The target is a putative pre-16S rRNA nuclease from Mycoplasmatota.

Target sequence: MGKYNRILALDLGIKTCGFAISDQNWKISYPLEQFNFNRYDFASVISRIAFWMKEYPISILVLGYPLTLAGKISPRTKMVEYFADLVKKNYEIKVVFQDERLTTKQAQTFLLDLGISFKKRQKVIDKLAAQIILERFLNTKKG

Starting nanobody, numbered sequentially along the chain: DVQLQASGGGSVQAGGSLRLSCVASQNDVFRFFAGWYRQVPGSQRERVALIGNDFTEYAGSVEGRFTISRDNAKNSIYLQMNNLKPEDSAVYYCRAIFLGSYWGQGTQVTVSS

The predicted pose of the binder on its target:
Amino acid sequence: MGKYNRILALDLGIKTCGFAISDQNWKISYPLEQFNFNRYDFASVISRIAFWMKEYPISILVLGYPLTLAGKISPRTKMVEYFADLVKKNYEIKVVFQDERLTTKQAQTFLLDLGISFKKRQKVIDKLAAQIILERFLNTKKG
Amino acid sequence: DVQLQASGGGSVQAGGSLRLSCVASQNDVFRFFAGWYRQVPGSQRERVALIGNDFTEYAGSVEGRFTISRDNAKNSIYLQMNNLKPEDSAVYYCRAIFLGSYWGQGTQVTVSS
């Protein structure tokens, strides 16, 4: 049962959200979507989660947890905590936070090494960052 | 496990055409970026074509002659190679491009004068 349910990971910003998804065996992560929405319109992100839950059987939602580099709570951290509460009010799904420090930098470096232009990188960077968040989570869930 | 199976190579005279195919064993592996690379013995692999979400890019040496395409329903990417030259002779590899990228085993293309 759990091996056939996928994990959905989010890199939530104020006007963009990166989505990534695992395979059925929790071994591989894929970047899925970079979703644009009106600034702070988290209701539309909630609706987008429903879309992906219809496309895939999803049992866990992993949210990137945007601590400062010093490991402290910030306004962005509180935003993600608020969003997690929103998800829990709308869906019966397990919500887990995953440390996301330096994930956007890692995604940017990967795209730079591929020779992808700045303009093209901006369209995909958040979904690749979401993939990195999911990779980190999967590495903690061996077996 | 993700496996990529490349095919469609062969021998052709200069000026001829070939169409390479690459099929993936799992859905979604070509969903992000995908590409075709080639390698001559003793050299590093070079990227000849890249397909992203809404763009394609080509090496200058093949631009105008090669076309990459993707068919998500068939879990496949393709490389149409027209007006082939002897310097296009190489082993061609397909790649699913994201963190944890996957490569096909390659298919030989030989272009004779």

All structures and binding outcomes described here are computed predictions rather than measurements.

Trial 1. Following D28E+R31E+F32W+F98L, the binder is predicted to bind more weakly than the starting design, which remains the reference. In CDR1, E28 trades a hydrogen bond to target Y56 for a salt bridge with target R6 and contact with target Y30. However, E31 gives up target L32, W32 loses target L111, and L98 in CDR3 keeps target Y30 but not P31 or Q131. The salt bridge from binder D54 to target K123 also disappears. These losses may outweigh the gains, but no single replacement can be blamed.

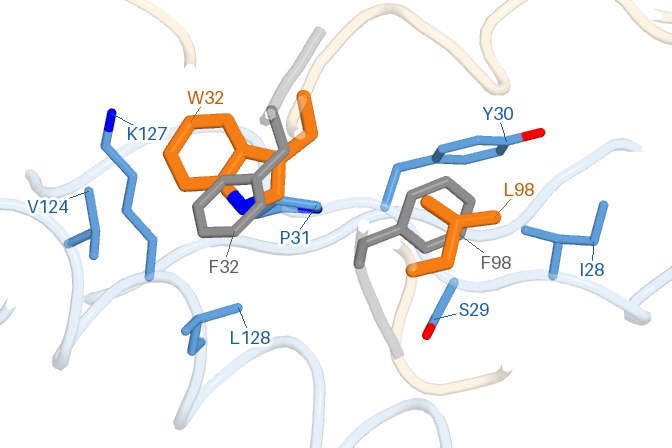
F32W and F98L near target Y30, P31, V124 and K127, with old side chains in gray, new ones in orange and target residues in blue. Here and below, any dashes link polar atoms that lie close in one sampled model; a bond that most other predictions lack is treated as absent in the text.

Trial 2. In terms of predicted binding, the V29Q variant is impaired. This CDR1 position lies against target Y30 with either side chain, while binder F98 loses target P31 and binder F33 gains target L114. A flexible, polar glutamine is plausibly a poorer partner for the tyrosine ring than a nonpolar valine. The reference keeps V29.

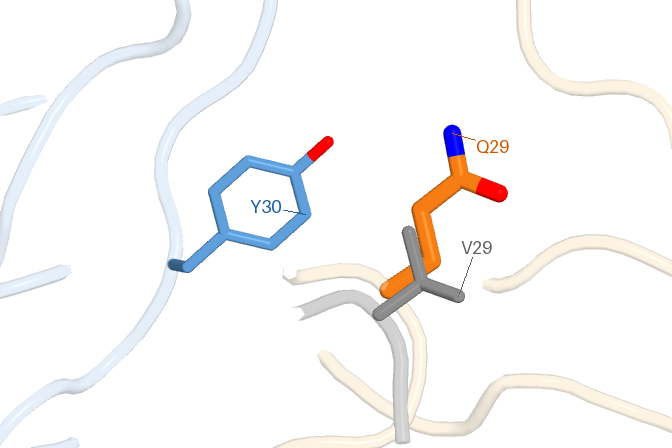
V29Q beside target Y30.

Trial 3. For L50F+I97V+F98G+Y102D, the computed verdict on binding is strongly unfavorable, and the variant cannot be placed reliably on the target. In the reference, CDR3 residue I97 rests on target L114 and its neighbor F98 on target Y30, P31 and Q131. Binder L50 and Y102 only graze target I116 and I28, respectively. Removing the side chain at 98 and shortening that at 97 probably strips away nonpolar surface, although the other replacements may contribute. None is kept.

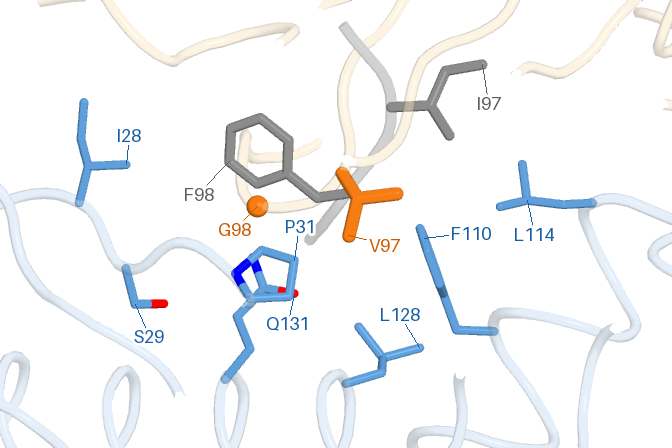
F98G and I97V with target P31, F110, L114 and Q131.

Trial 4. The F32W+I97V+F98Y+S101T variant shows reduced predicted binding, and the binder shifts on the target. Binder position 32 leaves target P31, L111, V124 and K127 for L128 and Q131. In CDR3, V97 adds target F110 to its contact with L114, but Y98 and T101 only brush the surface. Binder Q26, D28 and V29 lose their hold on target Y30 and Y56. The bulkier rings may displace CDR1, though their effects cannot be separated here. The reference is unchanged.

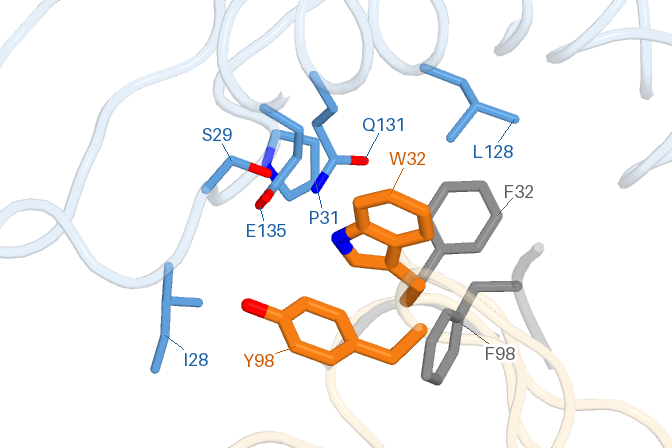
F32W and F98Y near target P31, L128 and Q131, with the old binder laid onto the new pose.

Trial 5. Following F33V, the binder is expected to bind far more weakly, and no dependable arrangement of the complex emerges. In the reference, this CDR1 phenylalanine lies against a hydrophobic patch formed by target L111, I116 and V124. Valine is also nonpolar but is probably too short to span that patch. F33 stays.

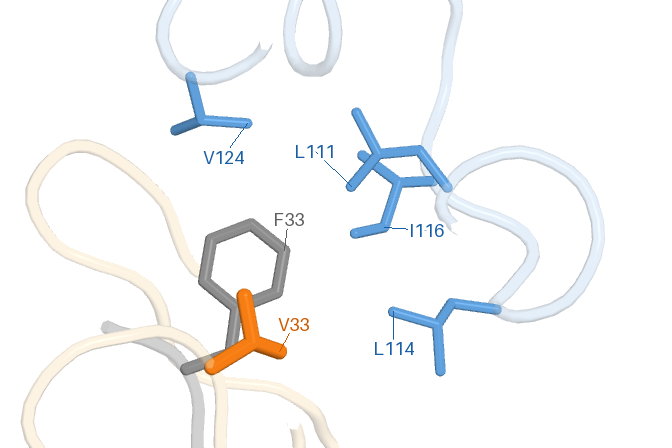
F33V with target L111, L114, I116 and V124.

Trial 6. As far as modelled binding goes, the F98Y variant is impaired. The CDR3 ring still meets target Y30 and Q131 but no longer P31. Elsewhere, binder F55 loses target I116 and binder F33 gains target L114. The added hydroxyl finds no hydrogen-bond partner on the target, which suggests that extra length and polarity suit this site poorly. The replacement is dropped.

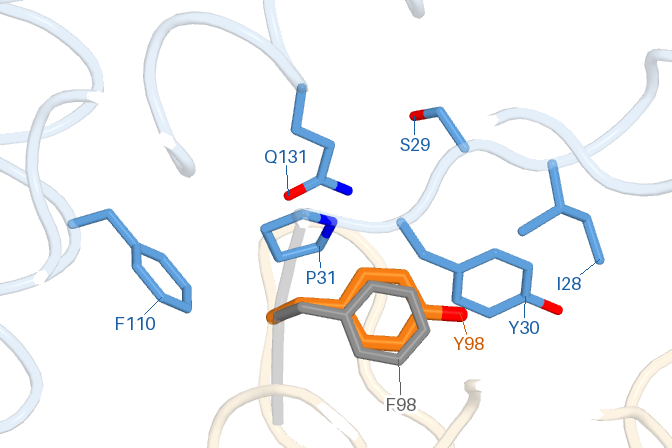
F98Y with target Y30, P31 and Q131.

Trial 7. For L99E, the predicted verdict is strongly unfavorable, with no trustworthy model of the bound state. Binder L99 in CDR3 sits among the helical target residues F110, L128, Q131 and I132, and its backbone hydrogen-bonds to Q131. Glutamate would bring a charge into these largely hydrophobic surroundings, where shedding its water is likely to be costly. The starting design remains the reference.

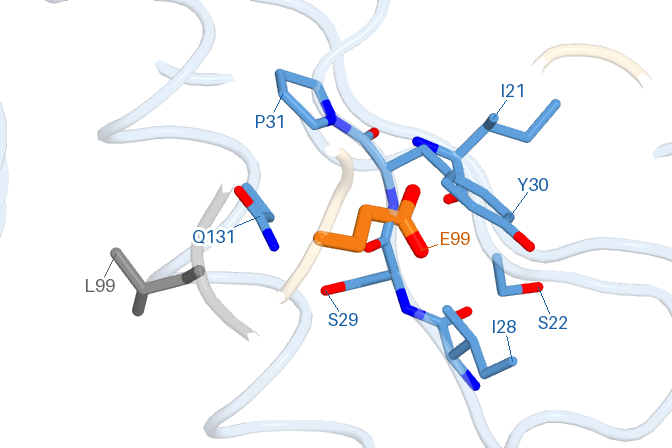
L99E, with the variant laid onto the earlier design's pose, shown with target I28, Y30, P31 and Q131.

Trial 8. The F98I variant shows improved predicted binding and becomes the reference. Binder I98 retains target Y30 but gives up P31 and Q131. The hydrogen bonds from binder Q26, D28 and L99 to target Y30, Y56 and Q131, respectively, are also lost. The contacts therefore do not explain the gain. One possibility is that a compact, nonpolar side chain fits this part of CDR3 more easily than either aromatic ring.

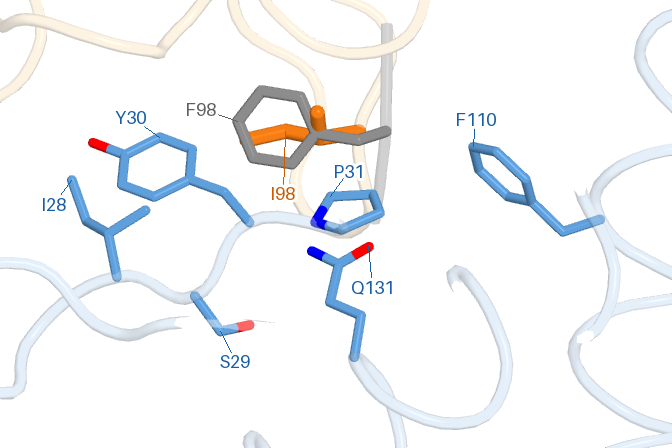
F98I with target Y30, P31 and Q131.

Trial 9. Following L99I, the binder is predicted to bind more strongly, and the new reference carries F98I+L99I. Isoleucine meets the same target residues as leucine: F110, L128, Q131 and I132. The backbone hydrogen bond to target Q131 returns, and binder I98 now reaches target P31. Branching close to the backbone may steady the loop while preserving the hydrophobic character that glutamate lacks.

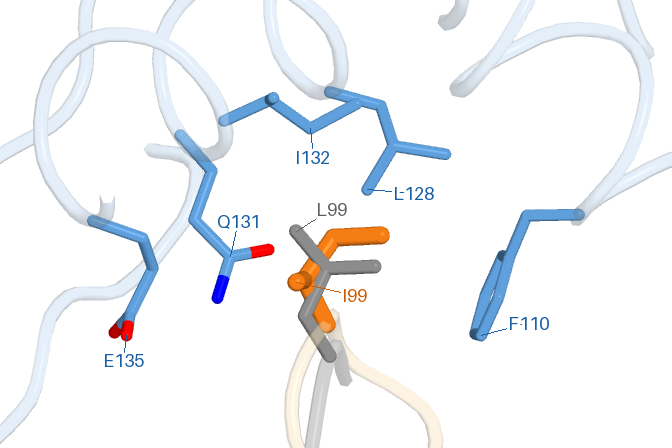
L99I among target F110, L128, Q131 and I132.

Trial 10. With respect to computed binding, the Y102A variant is impaired. Binder Y102, at the end of CDR3, makes only glancing contact with I28 in a target loop, and alanine makes no lasting contact at all. So small a change explains the result only in part, and the ring may also support the binder's own loop. The reference retains Y102.

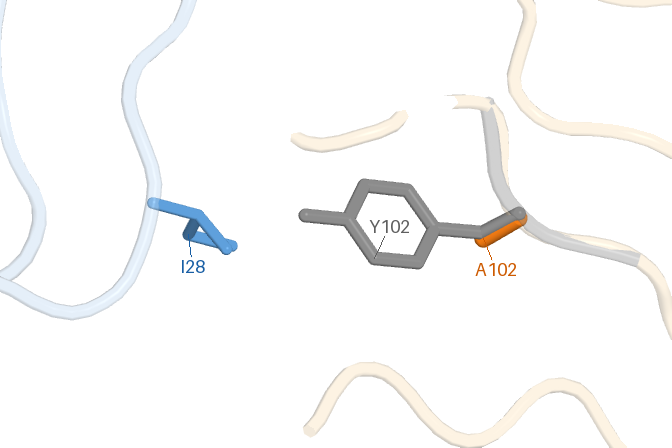
Y102A beside target I28.

Trial 11. For F32Y, the modelled verdict on binding is strongly unfavorable. In the current reference, binder F32 lies against target P31, V124, K127 and L128. Tyrosine keeps all of these except L128, and binder N53 in CDR2 loses target V124. These changes are modest for so large a drop. The site may be too tight for the hydroxyl, or may bury it without a partner. The replacement is not kept.

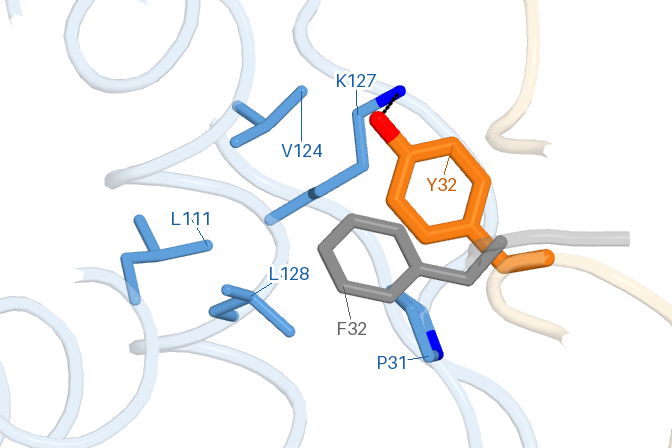
F32Y with target P31, V124, K127 and L128.

Trial 12. The R95K variant shows essentially unchanged predicted binding. Binder R95, at the base of CDR3, only skims target F110 and L114. Lysine has no persistent contact with the target, while binder F33 picks up target L114. The exchange preserves the positive charge at a peripheral position, which probably explains why it is tolerated. The reference keeps R95.

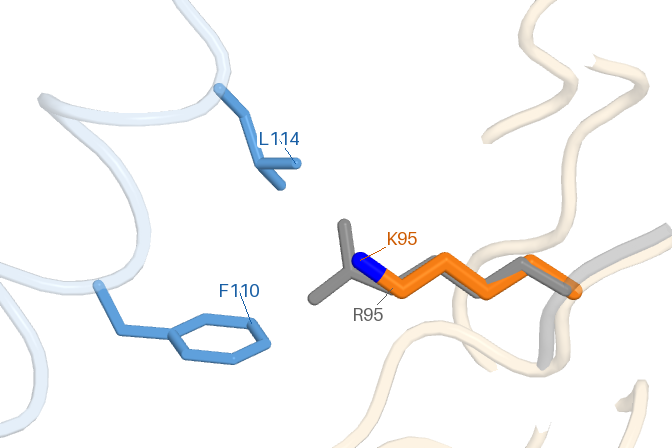
R95K near target F110 and L114.

Trial 13. Following S101V, the binder is expected to bind about as strongly as before. The CDR3 serine is only marginally in contact with target F110, and valine does not engage the target consistently. Binder R31 and Y102 settle against target L32 and I28, without a clear benefit. A nonpolar side chain seems to add little where it has no surface to cover. The reference keeps S101.

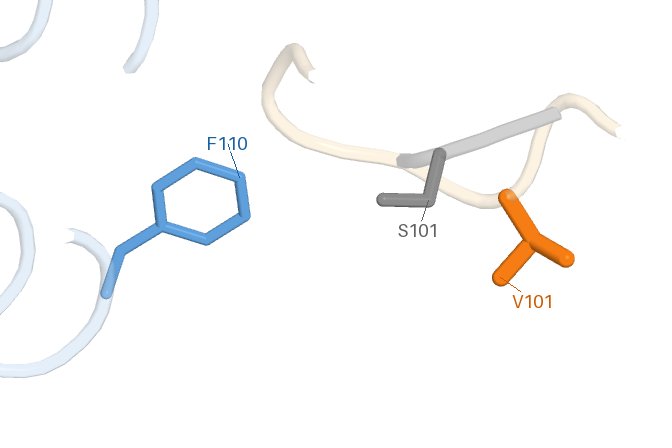
S101V near target F110.

Trial 14. In terms of predicted binding, the F33L variant is severely impaired. Where phenylalanine lies firmly against target L111, I116 and V124, leucine only grazes the first two. In CDR2, binder L50 and E57 gain contact with target I116 and K120, but binder N53 loses target V124. Together with F33V, this suggests that hydrophobicity alone is insufficient and that the patch needs the reach and breadth of a ring. F33 is retained.

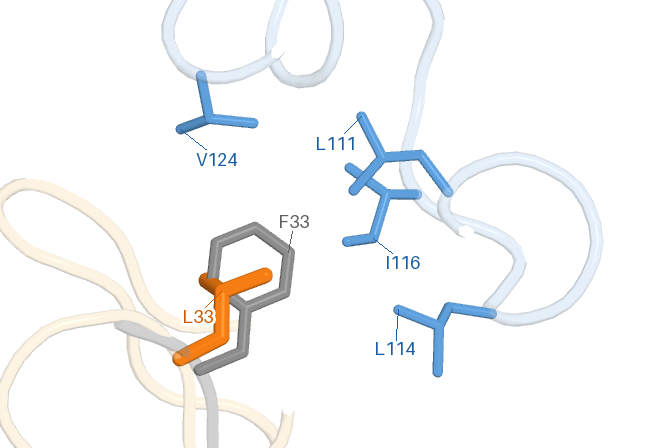
F33L with target L111, I116 and V124.

Trial 15. For D28E+V29F+F32V+Y102W, the predicted verdict is favorable, and the variant becomes the reference. Binder D28, which in the preceding reference is again hydrogen-bonded to target Y56, gives way to a longer glutamate that keeps this bond, forms a salt bridge with target R6 and touches target Y30. Binder F29 also lies against target Y30, and W102 turns a glancing contact with target I28 into a firm one. Binder V32 keeps target P31, V124 and K127 but loses L128.

Elsewhere, binder Q26 and R31 gain contact with target Y30 and L32, while binder V2, N53 and I97 lose target I28, V124 and L114, respectively. Broader coverage around target I28 and Y30 may account for the gain, but no replacement is isolated, and D28E also occurs in the weaker variant of trial 1.

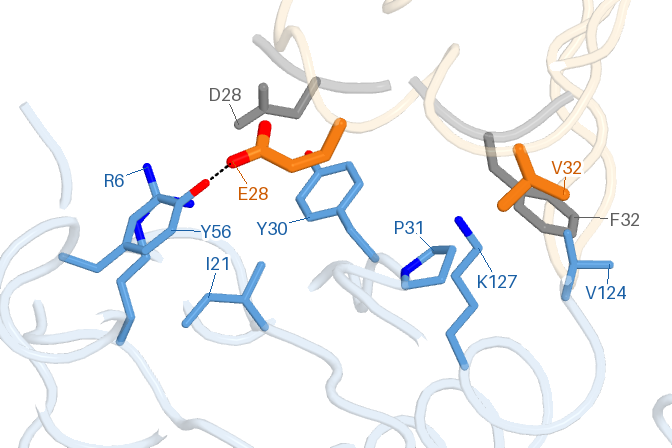
F32V and D28E with target R6, Y30, P31, Y56, V124 and K127.

The best design overall carries D28E+V29F+F32V+F98I+L99I+Y102W. It is predicted to bind far better than the starting nanobody, and its interface is modelled with confidence.

Final sequence: DVQLQASGGGSVQAGGSLRLSCVASQNEFFRVFAGWYRQVPGSQRERVALIGNDFTEYAGSVEGRFTISRDNAKNSIYLQMNNLKPEDSAVYYCRAIIIGSWWGQGTQVTVSS

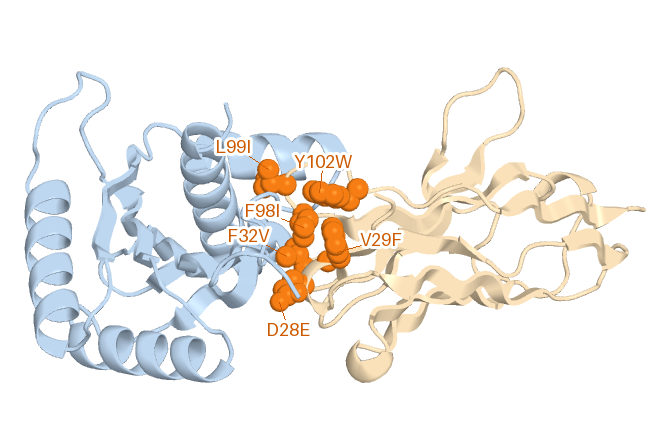
The final complex, with the target in pale blue, the binder in pale orange and side chains that differ from the start as orange spheres.

Against this target, the predictions favor a hydrophobic center with well-matched side chains. Binder position 33 calls for phenylalanine over target L111, I116 and V124, and position 99 for a nonpolar residue among target F110, L128, Q131 and I132. Isoleucine is the best residue tried at both 99 and 98, the latter beside target P31. Binder position 32, between target P31, V124 and K127, accepts phenylalanine or, in combination with other replacements, valine.

Around this center, the favored design places nonpolar rings at binder positions 29 and 102 against target Y30 and I28. Its acidic E28, D54 and E57 pair with target R6, K123 and K120, respectively, although these salt bridges are not tested individually. Binder positions 95 and 101 tolerate the replacements tried. The predictions argue against valine or leucine at 33, a negative charge at 99, tyrosine at 32 or 98, glutamine at 29 and alanine at 102. Tryptophan at 32 is also doubtful, since it appears only in combinations with weaker predicted binding.